# Side-chain swaps in a nanobody against a bacterial cupin

The target is a bacterial Cupin type-2 domain-containing protein.

Target sequence: MSSKEHPSVIRPADHAEWRPDKMGKSTLYESPRLLVGLNAFEPGQAHALHAHADLDKVYQVVDGSGTFLLAGRELPMQAGDLLVAPAGVPHGVRNTGAGRLLVLAILAPAP

Starting nanobody, numbered sequentially along the chain: QVQLVESGGGLVQAGGSLRLSCAASGRTDSIFLMGWFRQAPGKEREIVGAIIWKNGDTYYADSVRGRVTISRDYAQNTVYLQMNSLKPEDTAVYYCAAVDPGVEVVIDSANDYKYWGQGTQVTVSS

Folding the sequences together gives this model.
């Protein structure tokens, strides 16, 4: 049964989807109020600068390192770091490191 | 529901400057993002830059590195593209584009923009 009705402990690494040609994307939990997902980046992969008009997004680096993309600037990120992109704020991610980058993404409300 | 009209295009010598305008009308209170794109003959339409309407945050393509500025006039619902140090390779039709709020809007993707102007020709002579 889905974790929606019975909470469980999730290990994000068990659910990462790595793709050779683009960022991998997987969903850990979804309801109308909240989406929890994973973005998996091989070196050089990116999620281009984008924005959401009507939801907030939280990124947290699970493993690896890379760069948060913001309008007009870039910020380094490493495991444990968290960034909140409120509605209307452009953001993106690039794996600028040598290894894999795994990022937890939380969207509220769900898209 | 949103109408966009570009103006300010024309012929200019290399090294010169030009200011394009994009006037928005209709349901302009819903605009989330406005952008400038260009299309040279035989090439795909590419972003020049964009501005988040409410907060004024700007994005610029690497190809125009430090040579353009996007600004807005809130009262007149107008976005400007100031272009300096123009080169022959800047020759293109320049389009203003806009998009309503959406789930995810990729800033430099033309496919994400809903409203488009008719375009204004910019020609840079050597």
């Amino acid at each position: 049964m889905s974790s929606k009705e019975h909470p469980s402990v999730i290990r994000p690494a068990d659910h990462a989807e790595w793709r050779p040609d683009k960022m991998g994307k997987s969903t850990l939990y979804e309801s109308p109020r909240l989406l929890v997902g994973l973005n998996a980046f091989e070196p050089g992969q990116a999620h281009a600068l984008h924005a959401h008009a009507d939801l907030d997004k939280v990124y947290q680096v699970v493993d690896g390192s890379g760069t948060f993309l913001l309008a007009g600037r870039e910020l380094p990120m490493q495991a444990g770091d968290l960034l909140v992109a409120p509605a209307g704020v452009p953001h993106g991610v690039r794996n600028t490191g040598a290894g894999r980058l795994l990022v937890l993404a939380i969207l509220a409300p769900a898209p | 529901q949103v109408q966009l009209v570009e103006s300010g295009g024309g012929l200019v010598q290399a090294g010169g400057s030009l200011r394009l305008s994009c006037a928005a009308s209709g349901r302009t209170d819903s605009i989330f993002l406005m952008g400038w794109f260009r299309q040279a003959p035989g090439k795909e339409r590419e972003i020049v830059g964009a501005i988040i309407w409410k907060n004024g945050d700007t994005y610029y393509a690497d190809s125009v590195r430090g040579r353009v500025t996007i600004s807005r006039d809130y009262a007149q619902n107008t976005v400007y593209l100031q272009m300096n140090s123009l080169k022959p390779e800047d020759t293109a039709v320049y389009y203003c584009a806009a998009v309503d709020p959406g789930v995810e809007v990729v800033i430099d993707s033309a496919n994400d923009y809903k409203y488009w102007g008719q375009g204004t020709q910019v020609t840079v002579s050597s």

Every structure and every gain, loss or unchanged outcome described here is a computational estimate, not a measurement.

## Design 1: D57I

D57I is expected to help a great deal. In the nanobody's CDR2, Asp57 only grazes target Ala71 and Pro90, whereas Ile57 settles against target Val89 and Pro90. These nonpolar residues offer a carboxylate little in return for shedding water, so a branched hydrocarbon is probably the better match. This design becomes the parent sequence.

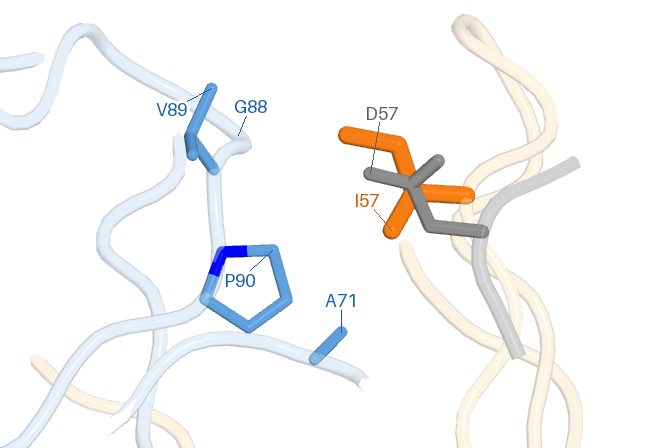
D57I beside target Ala71, Gly88, Val89 and Pro90, with the old side chain gray, the new one orange and the target residues blue. Dashes in these pictures mark polar contacts in a single prediction; the discussion ignores those that don't recur across predictions.

## Design 2: V106D

The CDR3 swap V106D is expected to hurt. Val106 brushes target Ala48, Leu49 and His50, and the aspartate keeps only faint contact with Leu49 and His50. Its nanobody neighbours, Val105 and Ile107, form backbone hydrogen bonds with target Ala51 and Leu49, and a charge may be poorly accommodated so near that pairing. Val106 stays.

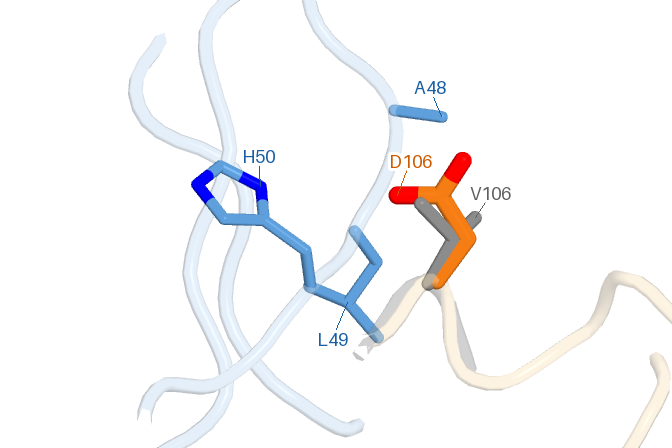
V106D alongside target Ala48, Leu49 and His50.

## Design 3: N55Y+I57Y+G102H+V103W

Together, N55Y+I57Y+G102H+V103W are expected to hurt badly. Tyr55 leans on target Gly88 but gives up Asn55's hydrogen bond to its backbone, and nanobody Ile52 loses target Pro90. Tyr57 spreads over target Gly88 to Pro90, while Trp103 and nanobody Phe32 gain packing against target His52. The backbone bonds from nanobody positions 102 and 103 survive. The added bulk may disturb the CDR2 fit, though no single swap can be blamed, and none is kept.

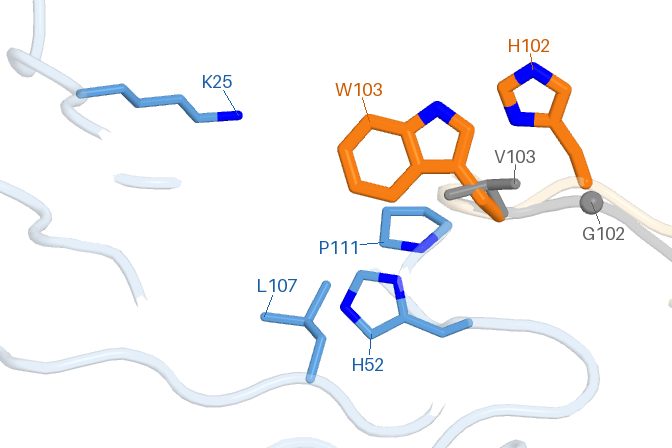
V103W and G102H with target Lys25, His52, Leu107 and Pro111.

## Design 4: F32Y+I52V+Y59I+P101E

F32Y+I52V+Y59I+P101E is expected to hurt considerably. In CDR1, Tyr32 hydrogen-bonds to the backbone of target Ala51 and meets His52, but lacks Phe32's packing against target Ala51 and Gly88. Val52 and Ile59 both reach target Pro90. Glu101 loses the proline's light touch on target Ala53 and Asp54, and the backbone bond between nanobody Gly102 and target Ala53 disappears. A shifted CDR3 is one possible cause, but the swaps cannot be separated. The parent sequence stands.

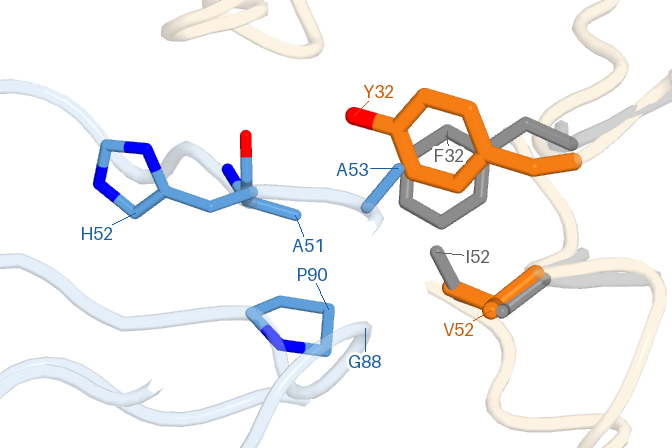
F32Y and I52V among target Ala51, His52, Ala53, Gly88 and Pro90.

## Design 5: I31L+V103P

The pair I31L+V103P is expected to help. Position 31 in CDR1 has no lasting target contact with either side chain. Pro103 retains the backbone hydrogen bond to target His52 and gives up the valine's contact with target Pro111, while nanobody Pro101 now rests on target Ala53. Proline may steady a useful CDR3 shape, although Leu31 could also contribute. Both swaps enter the parent sequence.

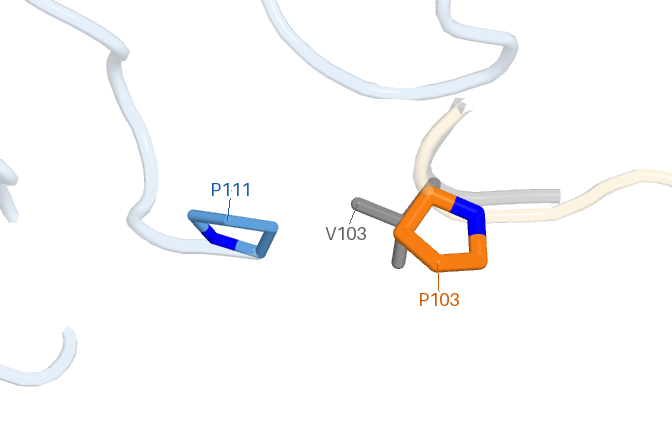
V103P near target Pro111.

## Design 6: L31I+I57D

L31I+I57D, which restores two starting residues, is expected to hurt severely. Nanobody residue 31 still makes no steady contact, while Asp57 merely skims target Pro90 where the isoleucine lay against both Val89 and Pro90. This mirrors design 1, so the lost nonpolar contact is the likely main cost. Neither reversal is kept.

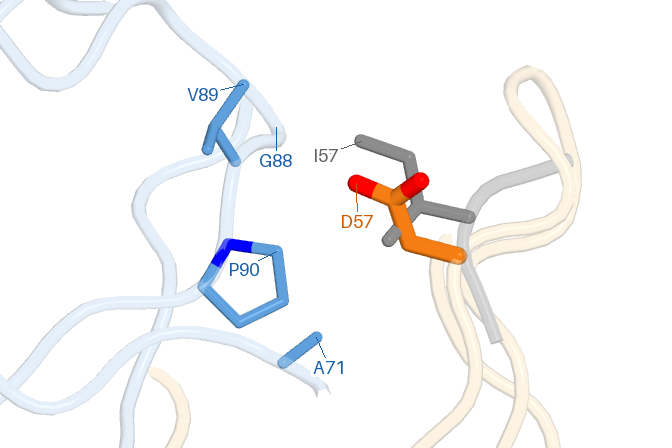
I57D next to target Ala71, Gly88, Val89 and Pro90.

## Design 7: P103G+V106D

Making P103G+V106D is expected to hurt. Gly103 loses the backbone bond to target His52 and sits only loosely by target Ala51 to Ala53. Asp106 again loses the valine's faint contact with target Ala48. Since V106D was unfavourable alone, this result says little about glycine itself. The parent sequence is unchanged.

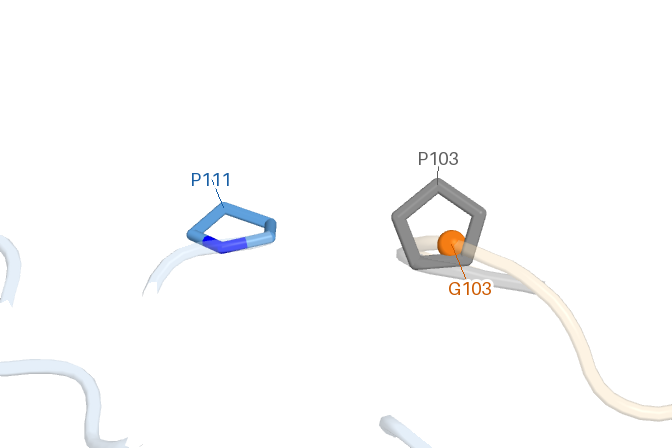
P103G shown with target Pro111.

## Design 8: L33V

L33V is expected to make no real difference. Neither leucine nor valine at this CDR1 position holds a contact with the target, and shortening one aliphatic side chain away from the interface is apparently tolerated. The parent sequence keeps Leu33.

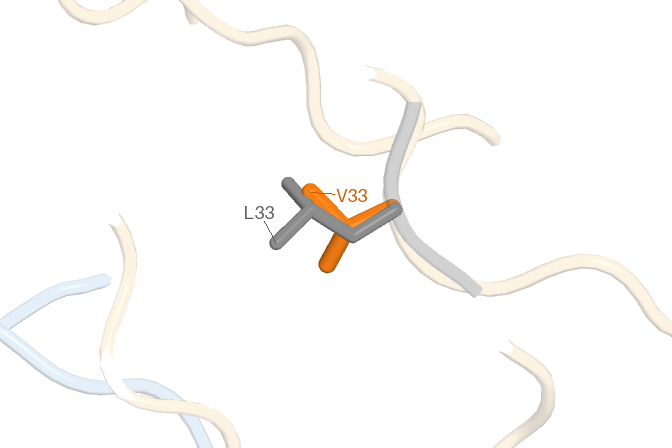
L33V, with no target residue near enough to be drawn.

## Design 9: D29S+L31I+P103V+V106D

The combination D29S+L31I+P103V+V106D is expected to hurt substantially. Nanobody positions 29 and 31 have no stable contacts before or after. Val103 keeps the backbone bond to target His52 and regains Pro111, and Asp106 grazes target Leu49 and His50. These contacts hardly explain so large a drop, but the design undoes the favourable pair from design 5 and adds the unfavourable V106D. It is set aside.

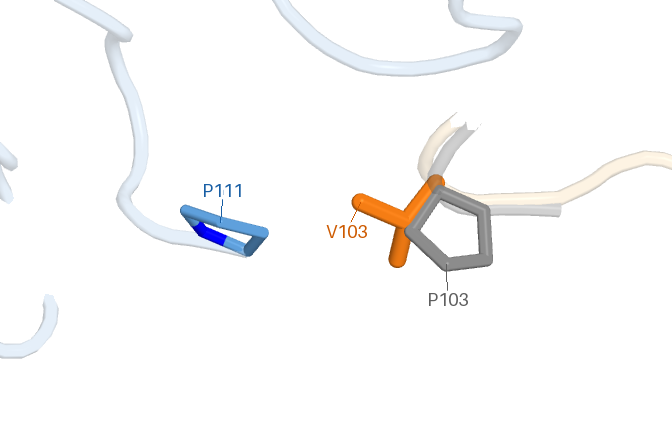
P103V by target Pro111.

## Design 10: P103A

On its own, P103A is expected to hurt. Alanine makes the same backbone hydrogen bond to target His52 as proline, so the contacts do not explain the difference. The two residues may instead favour different loop conformations, with alanine's less suited to this site. Pro103 is retained.

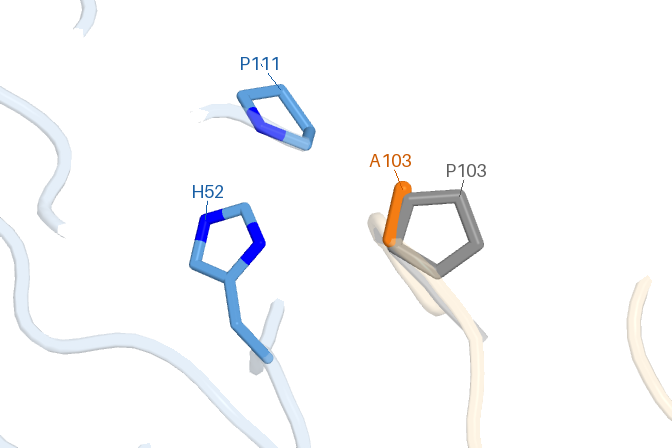
P103A with target His52 and Pro111.

## Design 11: L33V+P103G+V106I+D108E

Taken together, L33V+P103G+V106I+D108E are expected to help. The contacts give no clear reason. Val33 and Glu108 have no steady partner on the target, and Ile106 brushes target Ala48 to His50 just as valine did. Gly103 drops the backbone bond to target His52, and nanobody Ile107 loses its packing against target His50 and Pro90.

L33V was neutral alone, which hints that the gain arises in CDR3, perhaps from a larger nonpolar residue at 106 or an altered loop shape, but no swap can be credited individually. All four pass into the parent sequence.

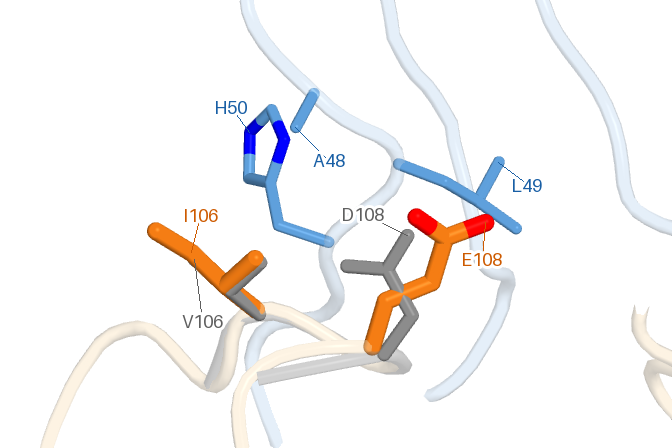
V106I and D108E with target Ala48, Leu49 and His50.

## Design 12: E104T

The single swap E104T is expected to hurt. In CDR3, Glu104 lies along target His50 and His52 and hydrogen-bonds to target His47. The shorter threonine keeps the packing but bonds to His52 instead, and nanobody Ile107 regains target Pro90. Neither change compensates, which suggests that glutamate's reach to His47, and perhaps its negative charge, suits this histidine cluster. Glu104 stays.

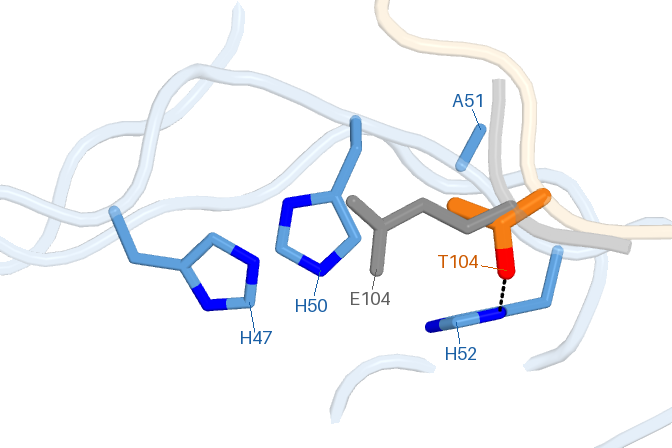
E104T among target His47, His50, Ala51 and His52.

## Design 13: F32V+Y59W+P101F+G103S

F32V+Y59W+P101F+G103S is expected to hurt a great deal. The Phe32 ring spans target Ala51, His52, Ala53 and Gly88, whereas valine reaches only Ala53. Phe101 loses the proline's contact with target Ala53. In exchange, Trp59 adds target Ala71 to Leu49, and Ser103 restores the backbone bond to target His52. Thinner packing around Ala53 is a plausible cause, though this design does not isolate it. The parent sequence carries on.

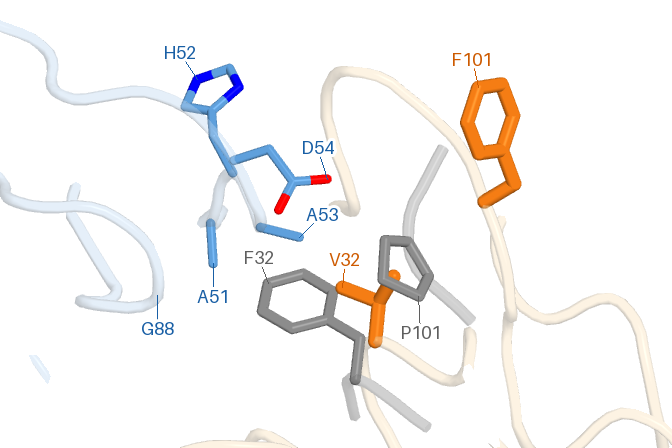
F32V and P101F with target Ala51, His52, Ala53, Asp54 and Gly88.

## Design 14: I107Y

In CDR3, I107Y is expected to hurt markedly. Tyrosine keeps the backbone bond and packing with target Leu49 and extends to target Ala51 and Pro90. However, nanobody Phe32 loses target Gly88, and nanobody Glu104 no longer lies against target His52. The larger ring seems to win its contacts by unsettling other parts of the interface. Ile107 remains.

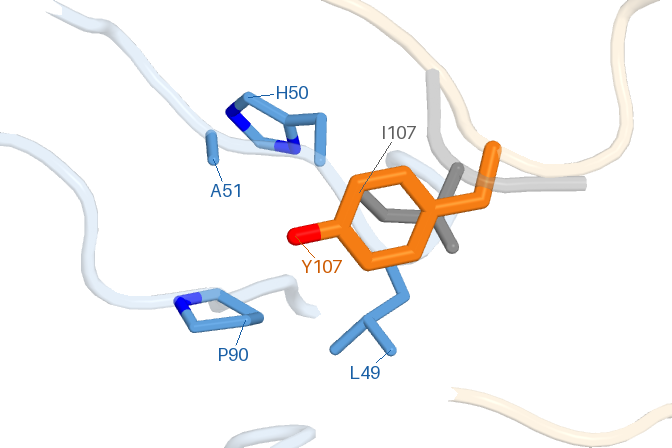
I107Y against target Leu49, His50, Ala51 and Pro90.

## Design 15: I52N+N55H

The CDR2 pair I52N+N55H is expected to hurt heavily. Asn52 trades the isoleucine's packing against target Gly88 and Pro90 for a hydrogen bond to the Gly88 backbone. His55 loses Asn55's bond to that backbone and only skims target Ala87 and Gly88. Nanobody Ile57 also lets go of target Pro90, although nanobody Ile107 picks it up. The hydrogen bond has merely moved while CDR2 sheds nonpolar contact, which may explain the loss. Neither swap is adopted.

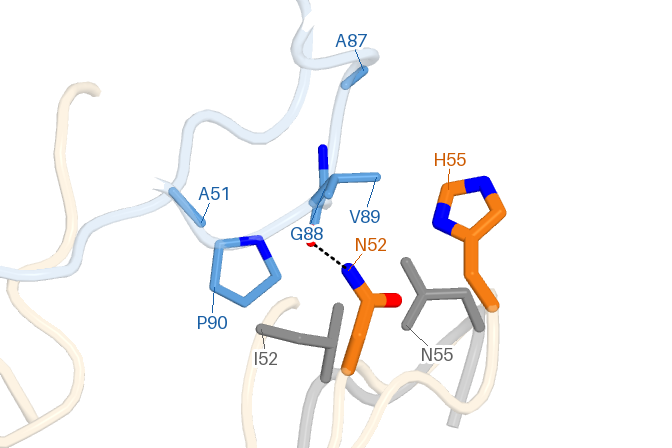
I52N and N55H near target Ala51, Ala87, Gly88, Val89 and Pro90.

## Design 16: I52Y+T58Y+E104D+I106H

As a set, I52Y+T58Y+E104D+I106H is expected to hurt greatly. The nanobody cannot be placed reliably on the target, so its new contacts are unknown. In the parent sequence, Ile52 rests on target Gly88 and Pro90, Glu104 engages the target histidines, Thr58 grazes target Ala71, and Ile106 brushes target Ala48 to His50. Disturbing both CDR2 and CDR3 may be too much, and the swaps are discarded.

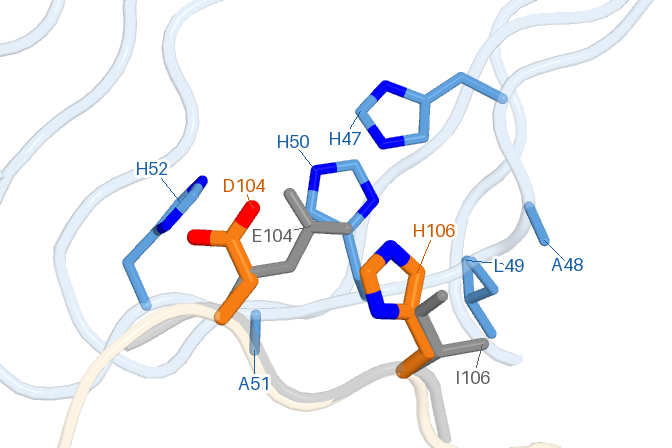
E104D and I106H with target His47 through His52.

## The resulting nanobody

Design 11 is the best overall. Relative to the start it carries I31L+L33V+D57I+V103G+V106I+D108E, which together are expected to help greatly, and its interface is predicted with confidence.

Final sequence: QVQLVESGGGLVQAGGSLRLSCAASGRTDSLFVMGWFRQAPGKEREIVGAIIWKNGITYYADSVRGRVTISRDYAQNTVYLQMNSLKPEDTAVYYCAAVDPGGEVIIESANDYKYWGQGTQVTVSS

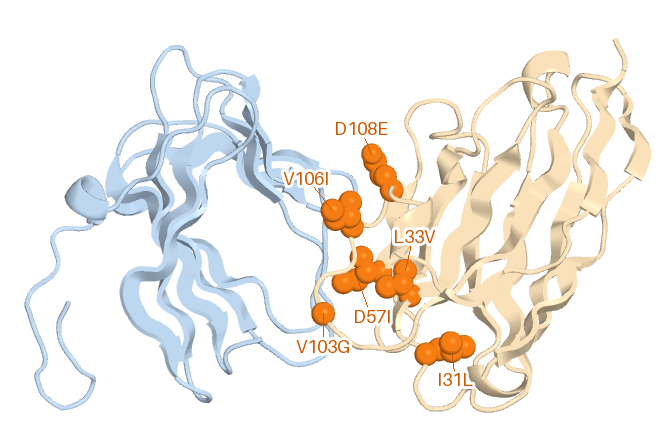
The whole final complex, with the target pale blue, the nanobody pale orange and the side chains that differ from the start as orange spheres.

## What this target wants from a binder

The predictions favour nonpolar cover for the target's Gly88 to Pro90 loop. The clearest gain is isoleucine in place of aspartate at nanobody position 57. Nearby, Ile52 adds packing, Asn55 hydrogen-bonds to the target Gly88 backbone and Tyr59 rests on target Leu49. Nanobody Phe32 bridges Gly88 and the target's Ala51 to Ala53 stretch, with nanobody Pro101 against Ala53. Support for these five residues is less direct, since they were only changed in combinations.

Along target His47 to His52, the predictions favour a CDR3 that pairs backbone to backbone through Val105 and Ile107, with a long acidic Glu104 reaching His47 and aliphatic side chains at 106 and 107. At nanobody position 103, proline is preferred to alanine, while glycine is accommodated in the best combination.

They disfavour aspartate at nanobody positions 57 and 106, threonine at 104, tyrosine at 107, and several bulky swaps at once. Extra contacts are not expected to strengthen binding when they come at the cost of the existing fit.